The target is the eukaryotic N-terminal methionine N(alpha)-acetyltransferase NatE, with this sequence: MGVNNVVGILGNTYYGDICVGAIACRQEKRDGGGVKLYIMTLGVLAPYRRLGIGSKLLQHCLDICRQDPGIWEIYLHVQTNNDEAIAFYKKFGFEISGIIHNYYKRIVPPDCYVLSKSLVPQAGGSSSSTSTS

The starting design is an 89-residue minibinder: GLSFSEKAKKQLEEEFPDLSEEIVREIVEKYPFAYFDEEDGNILKVFAVDKNGKAYLFVIRVEDGKKTVELILGENDNPGEHAFNTEFV

Computed backbone of the complex, before any changes:
Amino acid sequence: MGVNNVVGILGNTYYGDICVGAIACRQEKRDGGGVKLYIMTLGVLAPYRRLGIGSKLLQHCLDICRQDPGIWEIYLHVQTNNDEAIAFYKKFGFEISGIIHNYYKRIVPPDCYVLSKSLVPQAGGSSSSTSTS
Amino acid sequence: GLSFSEKAKKQLEEEFPDLSEEIVREIVEKYPFAYFDEEDGNILKVFAVDKNGKAYLFVIRVEDGKKTVELILGENDNPGEHAFNTEFV
């Protein structure tokens, strides 16, 4: 199944005329329906870190996803020893949903976690015509 | 112009069949997100995406106005962009 991406920087943060942070994602077709969004990068320039910019960029991305009912999932890969990133994404409702061994070719540890967040509301998510209360 | 190290040329031939030097020059020019490495101020990292939606991080040495691609990182090689100092608000 080929992926035709809407590729873009979904959010930028500026200090004056300088882009100091960005989040970039691509859309992928999801088996079983809907779209999943892959976070390709979330970056903040070093002098501008520790100002909450990364949090604002991720929240902006999540807000866009919330407004698009076709996006059912958002996910990324993170190195298994990256406790800071794991904790950061968990604050936004991501969970470890898998592990891929030997994902990275040039670094140690080579394994990644898959961090994912379901964007499908539980009440309206999976069953046709089923009303739940 | 953008030049390429021998290592980067090998990567284009052996690891990244969908890229070429010409394609790299094109996609690096189109994307605004680039940043200098924290430990080596002569290294510019450029995030770029090809026409098929595949993401790359290009490690570019910048010296005396000359830019040389030294290393190409695909998605399976780029962990640092999800290491988030942003937790230190």

The site centres on strands of the target that present Ala22, Ala24, Met40 and Thr41 to the binder's own strands. Around this largely nonpolar patch lie the target's basic Arg26, Arg49, Lys105 and Arg106, and a helix bearing Phe88 and Tyr89. All structures here are computer models, and every effect on binding is predicted from them, not measured. Each trial mutates the incumbent, the best binder so far; residues belong to the binder unless assigned to the target.

## Trial 1: Glu15 and Val89

The mutations are p.Glu15Trp and p.Val89Pro. Glu15, in the first helix, forms a salt bridge with target Arg106, while the terminal Val89 grazes target Arg50 and Gly52. With both introduced, predicted affinity falls, and the starting design stays. The variant cannot be placed reliably on the target. Losing the salt bridge may contribute, but so may the proline.

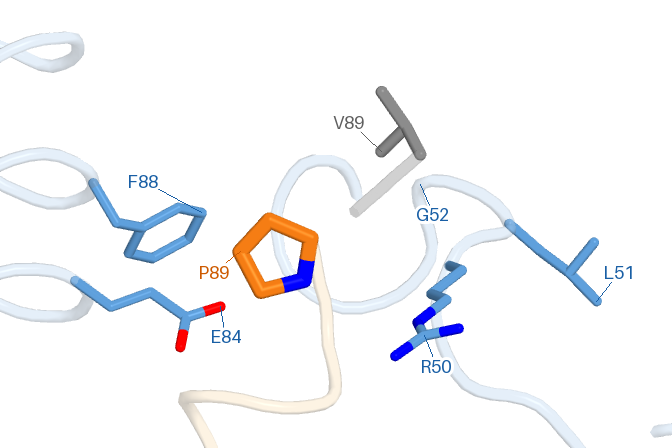
Close-up of p.Val89Pro, with the old side chain gray, the new one orange and target residues, including Arg50, Gly52 and Phe88, blue. In every panel, a dashed line is a polar contact in that particular model; the discussion ignores those that don't recur across predictions.

## Trial 2: Tyr35 and Ala83

This trial combines p.Tyr35Pro and p.Ala83Gly. Tyr35, in the first strand, rests on target Leu45, and loop residue Ala83 lightly touches target Asn82 and Ala85. The binder is expected to bind far less tightly, and the pair is dropped. No dependable binding mode emerges. Proline lacks a backbone NH and may disrupt the strand here, while glycine may loosen the loop.

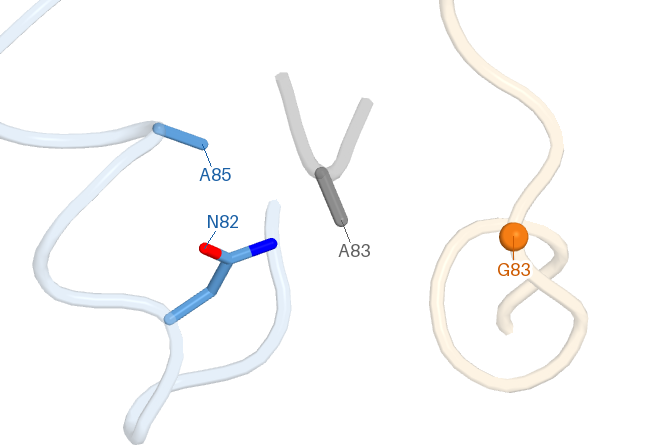
The p.Ala83Gly site beside target Asn82 and Ala85.

## Trial 3: Glu15 and Phe47

Here p.Glu15Gln neutralizes the partner of target Arg106, and p.Phe47Gln replaces a second-strand ring lying against target Ala24, Met40 and Thr41. The prediction is a large regression from the incumbent. The variant's placement is uncertain, plausibly because it gives up both a charge pair and nonpolar cover for the central patch.

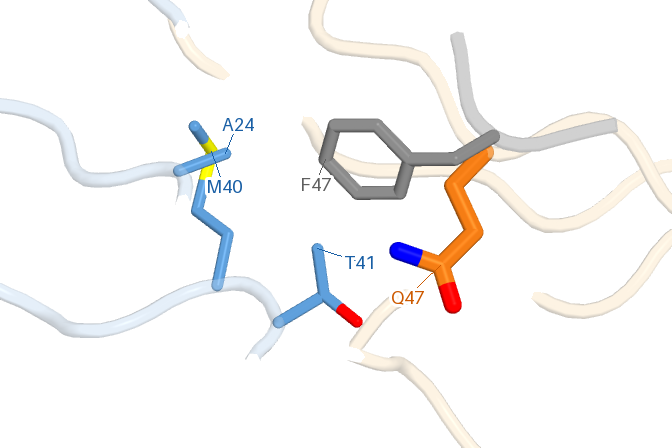
The p.Phe47Gln site with target Ala24, Met40 and Thr41.

## Trial 4: Pro32

The single mutation p.Pro32Leu alters a first-strand residue that contacts target Ile9. The model indicates a stronger interface, and the variant becomes the incumbent. Leu32 only brushes target Ala24 and Met40, but the binder shifts. Among the changes, Phe33 trades target Gly21 and Gly43 for Thr41, Asn78 meets target Tyr104, and Glu87 gains a backbone hydrogen bond to target Arg49. The benefit may come from this repositioning more than from leucine's own contacts.

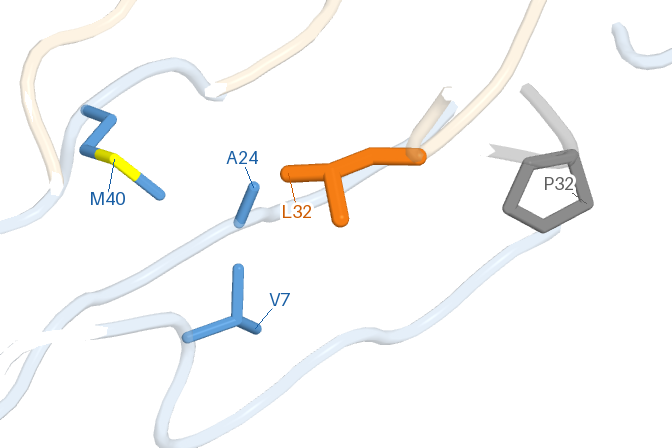
The p.Pro32Leu site with target Val7, Ala24 and Met40.

## Trial 5: Asn76 and Gly80

Two loop residues change through p.Asn76Arg and p.Gly80Lys. Asn76 hydrogen-bonds to the backbone of target Tyr103 and Lys105, and the Gly80 backbone bonds to target Thr41. The pair is predicted to benefit binding and is carried forward. Arg76 lies against target Tyr103 and keeps the backbone bond to Lys105, whereas Lys80 finds no lasting partner. The binder shifts again: Glu87 leaves target Arg49, while Glu15 and Asp77 gain salt bridges to target Lys105. These charge pairs may explain the gain, which cannot be assigned to either mutation alone.

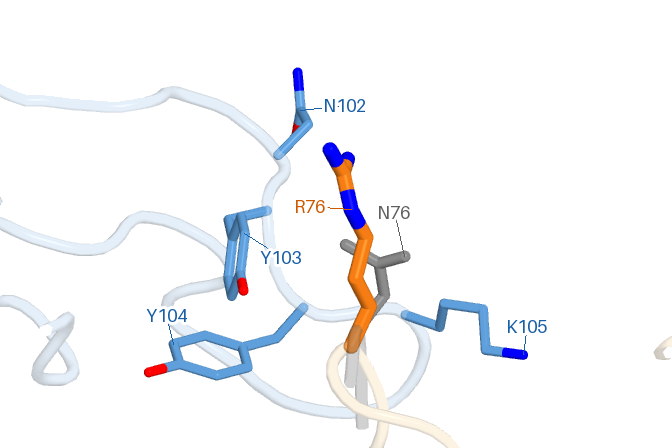
The p.Asn76Arg site beside target Tyr103, Tyr104 and Lys105.

## Trial 6: Asn52 and Glu75

The loop mutations p.Asn52Asp and p.Glu75Ala affect, respectively, a marginal contact with target Val3 and a salt bridge with target Arg26. The variant shows a large predicted loss of affinity and is discarded. It has no well-defined position on the target. Alanine cannot pair with arginine, which is a plausible cause, although the new charge at position 52 may also matter.

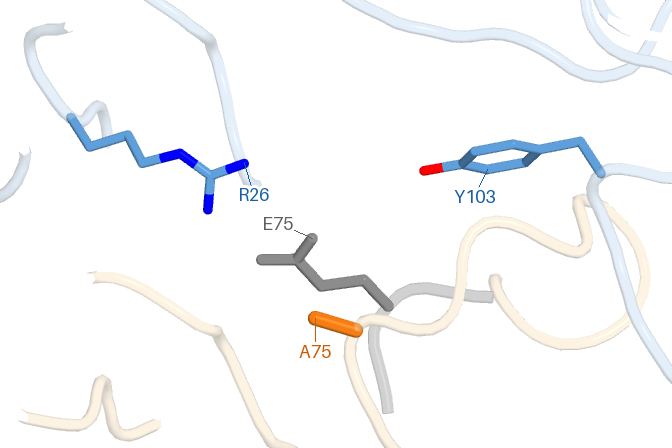
The p.Glu75Ala site with target Arg26 and Tyr103.

## Trial 7: Glu15 and Glu38

This trial joins p.Glu15Gln with p.Glu38Gly. Glu15 now bridges to target Lys105 and Arg106, and loop residue Glu38 hydrogen-bonds to the backbone of target Ala46. With these mutations introduced, computed affinity falls sharply, so the incumbent stands. Gln15 only skims target Arg106, and Gly38 makes no persistent contact. The loss probably reflects removal of one or both polar anchors.

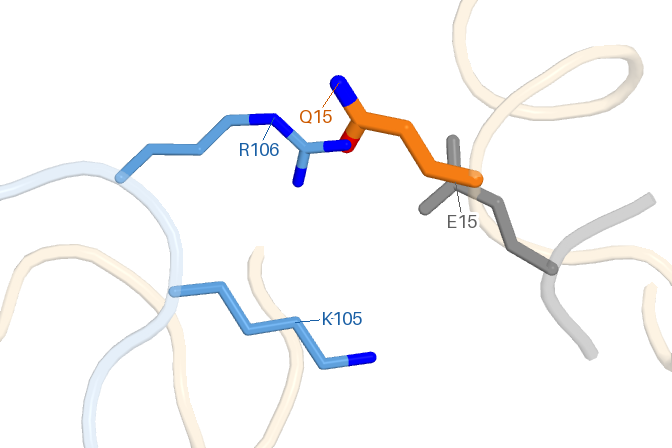
The p.Glu15Gln site with target Lys105 and Arg106.

## Trial 8: Gly53 and Asn78

The mutations are p.Gly53Ala and p.Asn78Gly. Gly53, in the third strand, bonds through its backbone to target Arg26, and loop residue Asn78 leans on target Ile107. The binder is expected to bind more tightly, and both mutations are kept. Ala53 retains the hydrogen bond and adds packing against target Asn5 and Arg26, while Gly78 makes only faint contacts. Elsewhere, Leu32, Glu38 and Phe47 gain packing against target Val7, Ala46 and Ala24, respectively. The added methyl group may fill a gap, or the more flexible loop may let the binder settle.

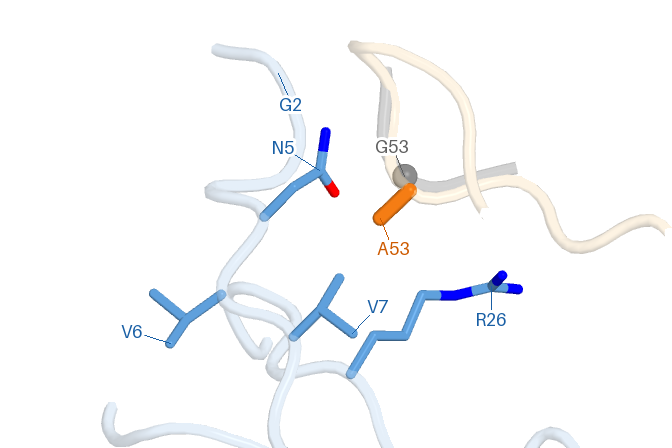
The p.Gly53Ala site with target Asn5, Val6, Val7 and Arg26.

## Trial 9: Leu32 and Phe33

Adjacent first-strand residues receive p.Leu32Glu and p.Phe33Glu. Leu32 contacts target Val7, and Phe33 sits against target Ile9, Ala22 and Thr41. The modelled result is a large step back from the incumbent, with no convincing bound arrangement. Burying carboxylates against this mostly nonpolar surface would probably cost them their hydration without supplying a countercharge.

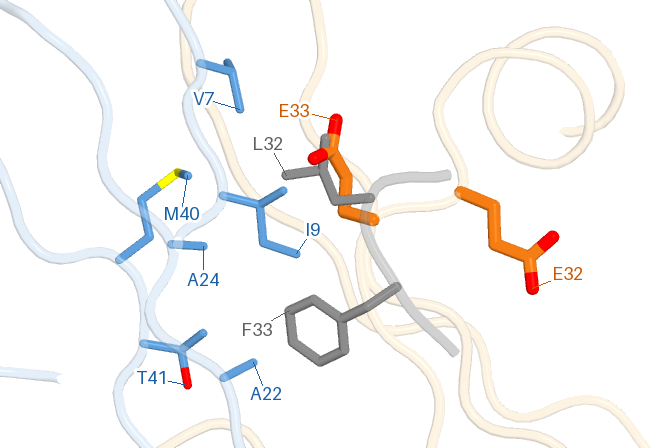
The p.Leu32Glu and p.Phe33Glu sites with target Val7, Ile9, Ala22 and Thr41.

## Trial 10: Phe47 and Glu75

Here p.Phe47Asp replaces the ring covering target Ala24, Met40 and Thr41, and p.Glu75Arg reverses the charge paired with target Arg26. According to the model, the interface weakens greatly, and neither mutation is retained. The complex is too uncertain to assign new contacts. Either change could be responsible, since one puts a charge on the central patch and the other sets arginine against arginine.

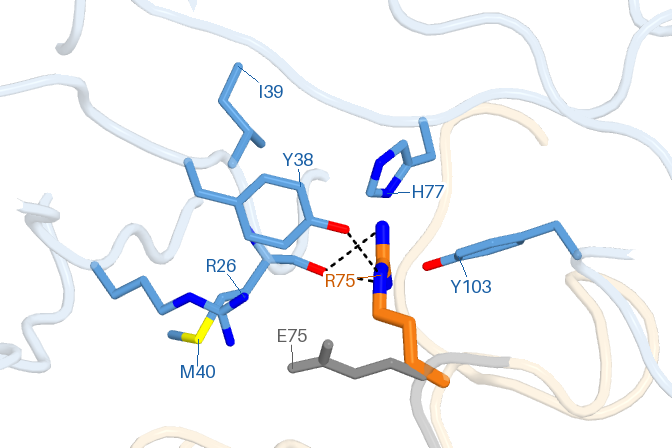
The p.Glu75Arg site with target Arg26, Tyr38, Met40 and Tyr103.

## Trial 11: Glu38 and Glu75

The mutations are p.Glu38Asp and p.Glu75Gln. Glu38 bonds to the backbone of target Ala46 and packs against that residue and target Pro47, while Glu75 pairs with target Arg26. The combination is predicted to be strongly detrimental and is set aside. No reliable placement is found. Aspartate may be too short to keep the hydrogen bond, and glutamine lacks the charge for a salt bridge. All three Glu75 replacements fare much worse, which implicates that charge, although each comes with another mutation.

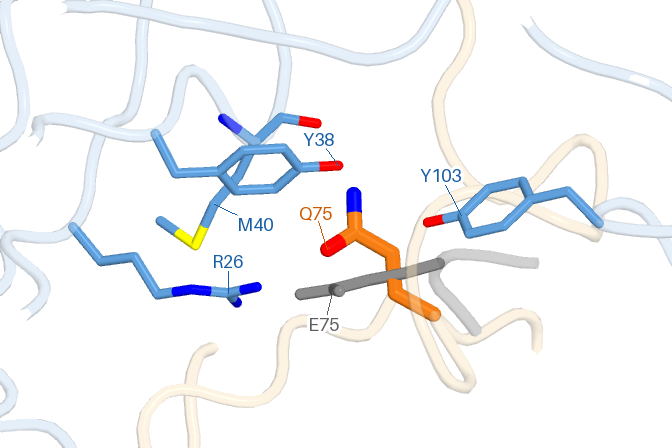
The p.Glu75Gln site with target Arg26, Tyr38, Met40 and Tyr103.

## Trial 12: Tyr35 and Phe36

The first strand receives p.Tyr35Met and p.Phe36Pro. Tyr35 contacts target Leu45, whereas Phe36 has no consistent target partner. The variant gives a predicted gain in affinity and becomes the incumbent. Met35 reaches target Cys19, Gly21 and Leu45, Pro36 fits against target Ile18 and Leu45, and Phe33 also meets target Cys19. Flexible methionine and compact proline appear together to extend the nonpolar interface. The contrast with the p.Tyr35Pro variant suggests that tolerance of proline depends on its exact position.

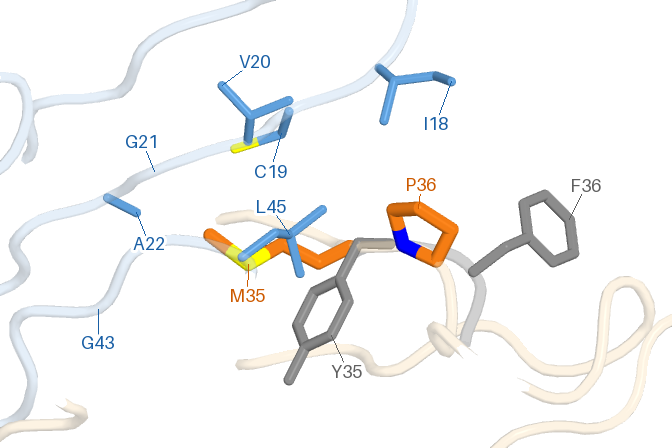
The p.Tyr35Met and p.Phe36Pro sites with target Ile18, Cys19, Gly21 and Leu45.

## Trial 13: Phe88

The mutation p.Phe88Ile replaces a ring in the C-terminal tail that lies against target Arg49. With it introduced, predicted affinity holds roughly steady, and the incumbent is unchanged. Ile88 makes only glancing contact with target Val44, Arg49 and Glu84, suggesting that the ring's packing contributes little.

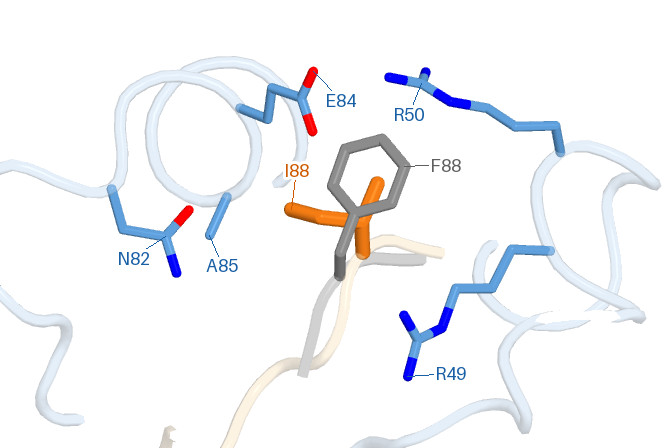
The p.Phe88Ile site with target Arg49, Arg50 and Glu84.

## Trial 14: Tyr31 and Asn85

This trial pairs the loop mutations p.Tyr31Arg and p.Asn85Glu. Tyr31 has no stable target contact, and Asn85 lightly touches target Met40, Thr41, Leu42 and His77. The binder is expected to bind less tightly, so the pair is dropped. Arg31 also finds no steady partner, Glu85 grazes target Leu42, Gly43, Val44 and Arg49, and Thr86 loses its hydrogen bond to target Tyr89. These small changes do not clearly explain the decline.

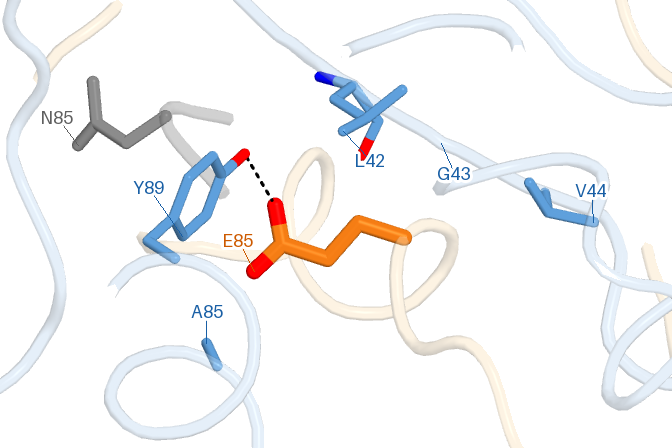
The p.Asn85Glu site with target Leu42, Gly43, Val44 and Tyr89.

## Trial 15: Ala34

The mutation p.Ala34Ser adds a hydroxyl to a first-strand residue that just reaches target Cys19. The prediction is essentially no change from the incumbent, which is retained. Ser34 keeps the same slight contact, although Phe33 loses its packing against target Cys19. Position 34 seems peripheral enough to accept either small side chain.

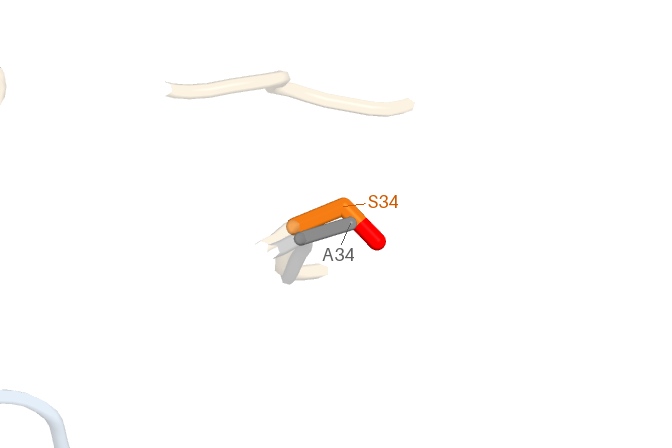
The p.Ala34Ser site, with no target residue near enough to be drawn.

## Trial 16: Phe88

Here p.Phe88Tyr adds a hydroxyl to the ring resting on target Arg49. In the model the interface is about as strong as before, and Phe88 stays. Tyr88 preserves the packing, while Thr86 loses its hydrogen bond and packing with target Tyr89, so those Thr86 contacts appear dispensable.

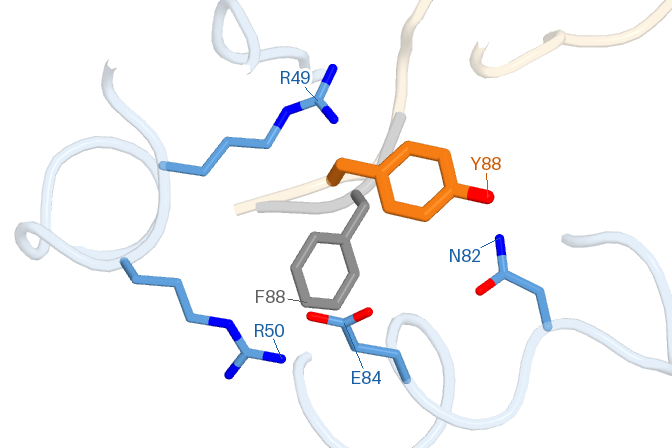
The p.Phe88Tyr site with target Arg49, Arg50, Asn82 and Glu84.

## Trial 17: Val89

The mutation p.Val89Gln alters the terminal residue, which now packs against target Leu42, Gly54 and Phe88 and shares a backbone hydrogen bond with target Arg50. It is predicted to be roughly neutral for binding and is not adopted. Gln89 still contacts target Phe88 and hydrogen-bonds to target Ser55, which may offset the contacts it gives up.

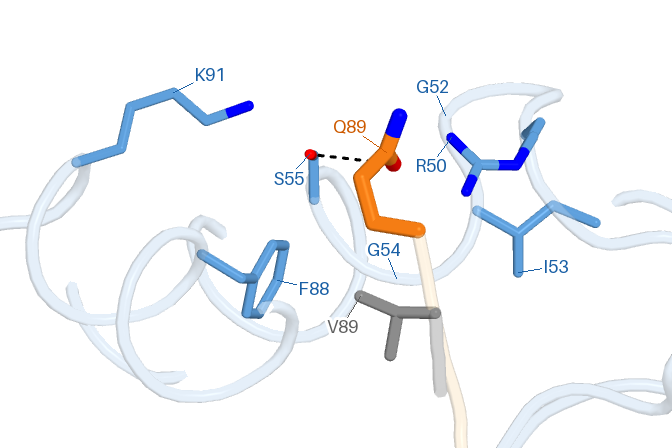
The p.Val89Gln site with target Arg50, Gly54, Ser55 and Phe88.

## The resulting design

The best design overall comes from trial 12 and carries p.Pro32Leu, p.Tyr35Met, p.Phe36Pro, p.Gly53Ala, p.Asn76Arg, p.Asn78Gly and p.Gly80Lys. It is predicted to bind far better than the starting design, and its interface is modelled with confidence.

Its sequence is: GLSFSEKAKKQLEEEFPDLSEEIVREIVEKYLFAMPDEEDGNILKVFAVDKNAKAYLFVIRVEDGKKTVELILGERDGPKEHAFNTEFV

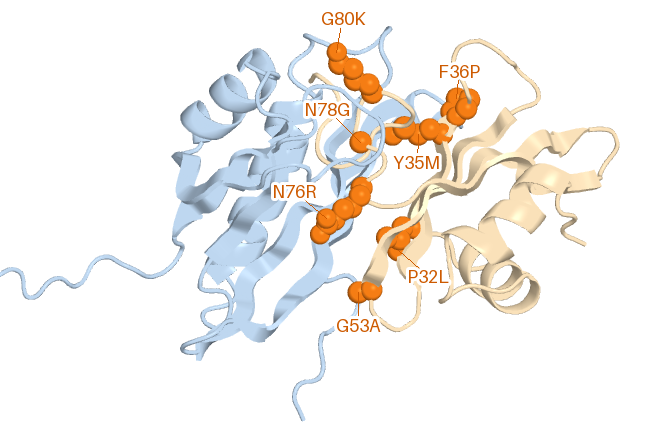
The whole final complex, with the target pale blue, the binder pale orange and side chains that differ from the start as orange spheres.

## What the target favors

The predictions favor a nonpolar binder face over the target's strands. Aromatic Phe33 and Phe47 cover the patch around target Ala22, Ala24, Met40 and Thr41, supported by Leu32, Val49 and Ala55. Met35 and Pro36 extend this face to target Ile18, Cys19 and Leu45, and small Ala53 fits beside target Arg26.

At the rim, the predictions favor acidic side chains opposite basic ones: Glu75 with target Arg26, Glu15 with target Arg106, and Asp77 with target Lys105 and Arg106. Glu38 hydrogen-bonds to the backbone of target Ala46, and the long Arg76 side chain lies against target Tyr103. Most of this evidence comes from paired mutations, so individual contributions remain inferred.

The changes to avoid, on these predictions, are polar or charged residues in the nonpolar face, loss of the rim glutamates and probably proline at position 35. Positions 34, 88 and 89 tolerate the single substitutions tried, without a predicted gain.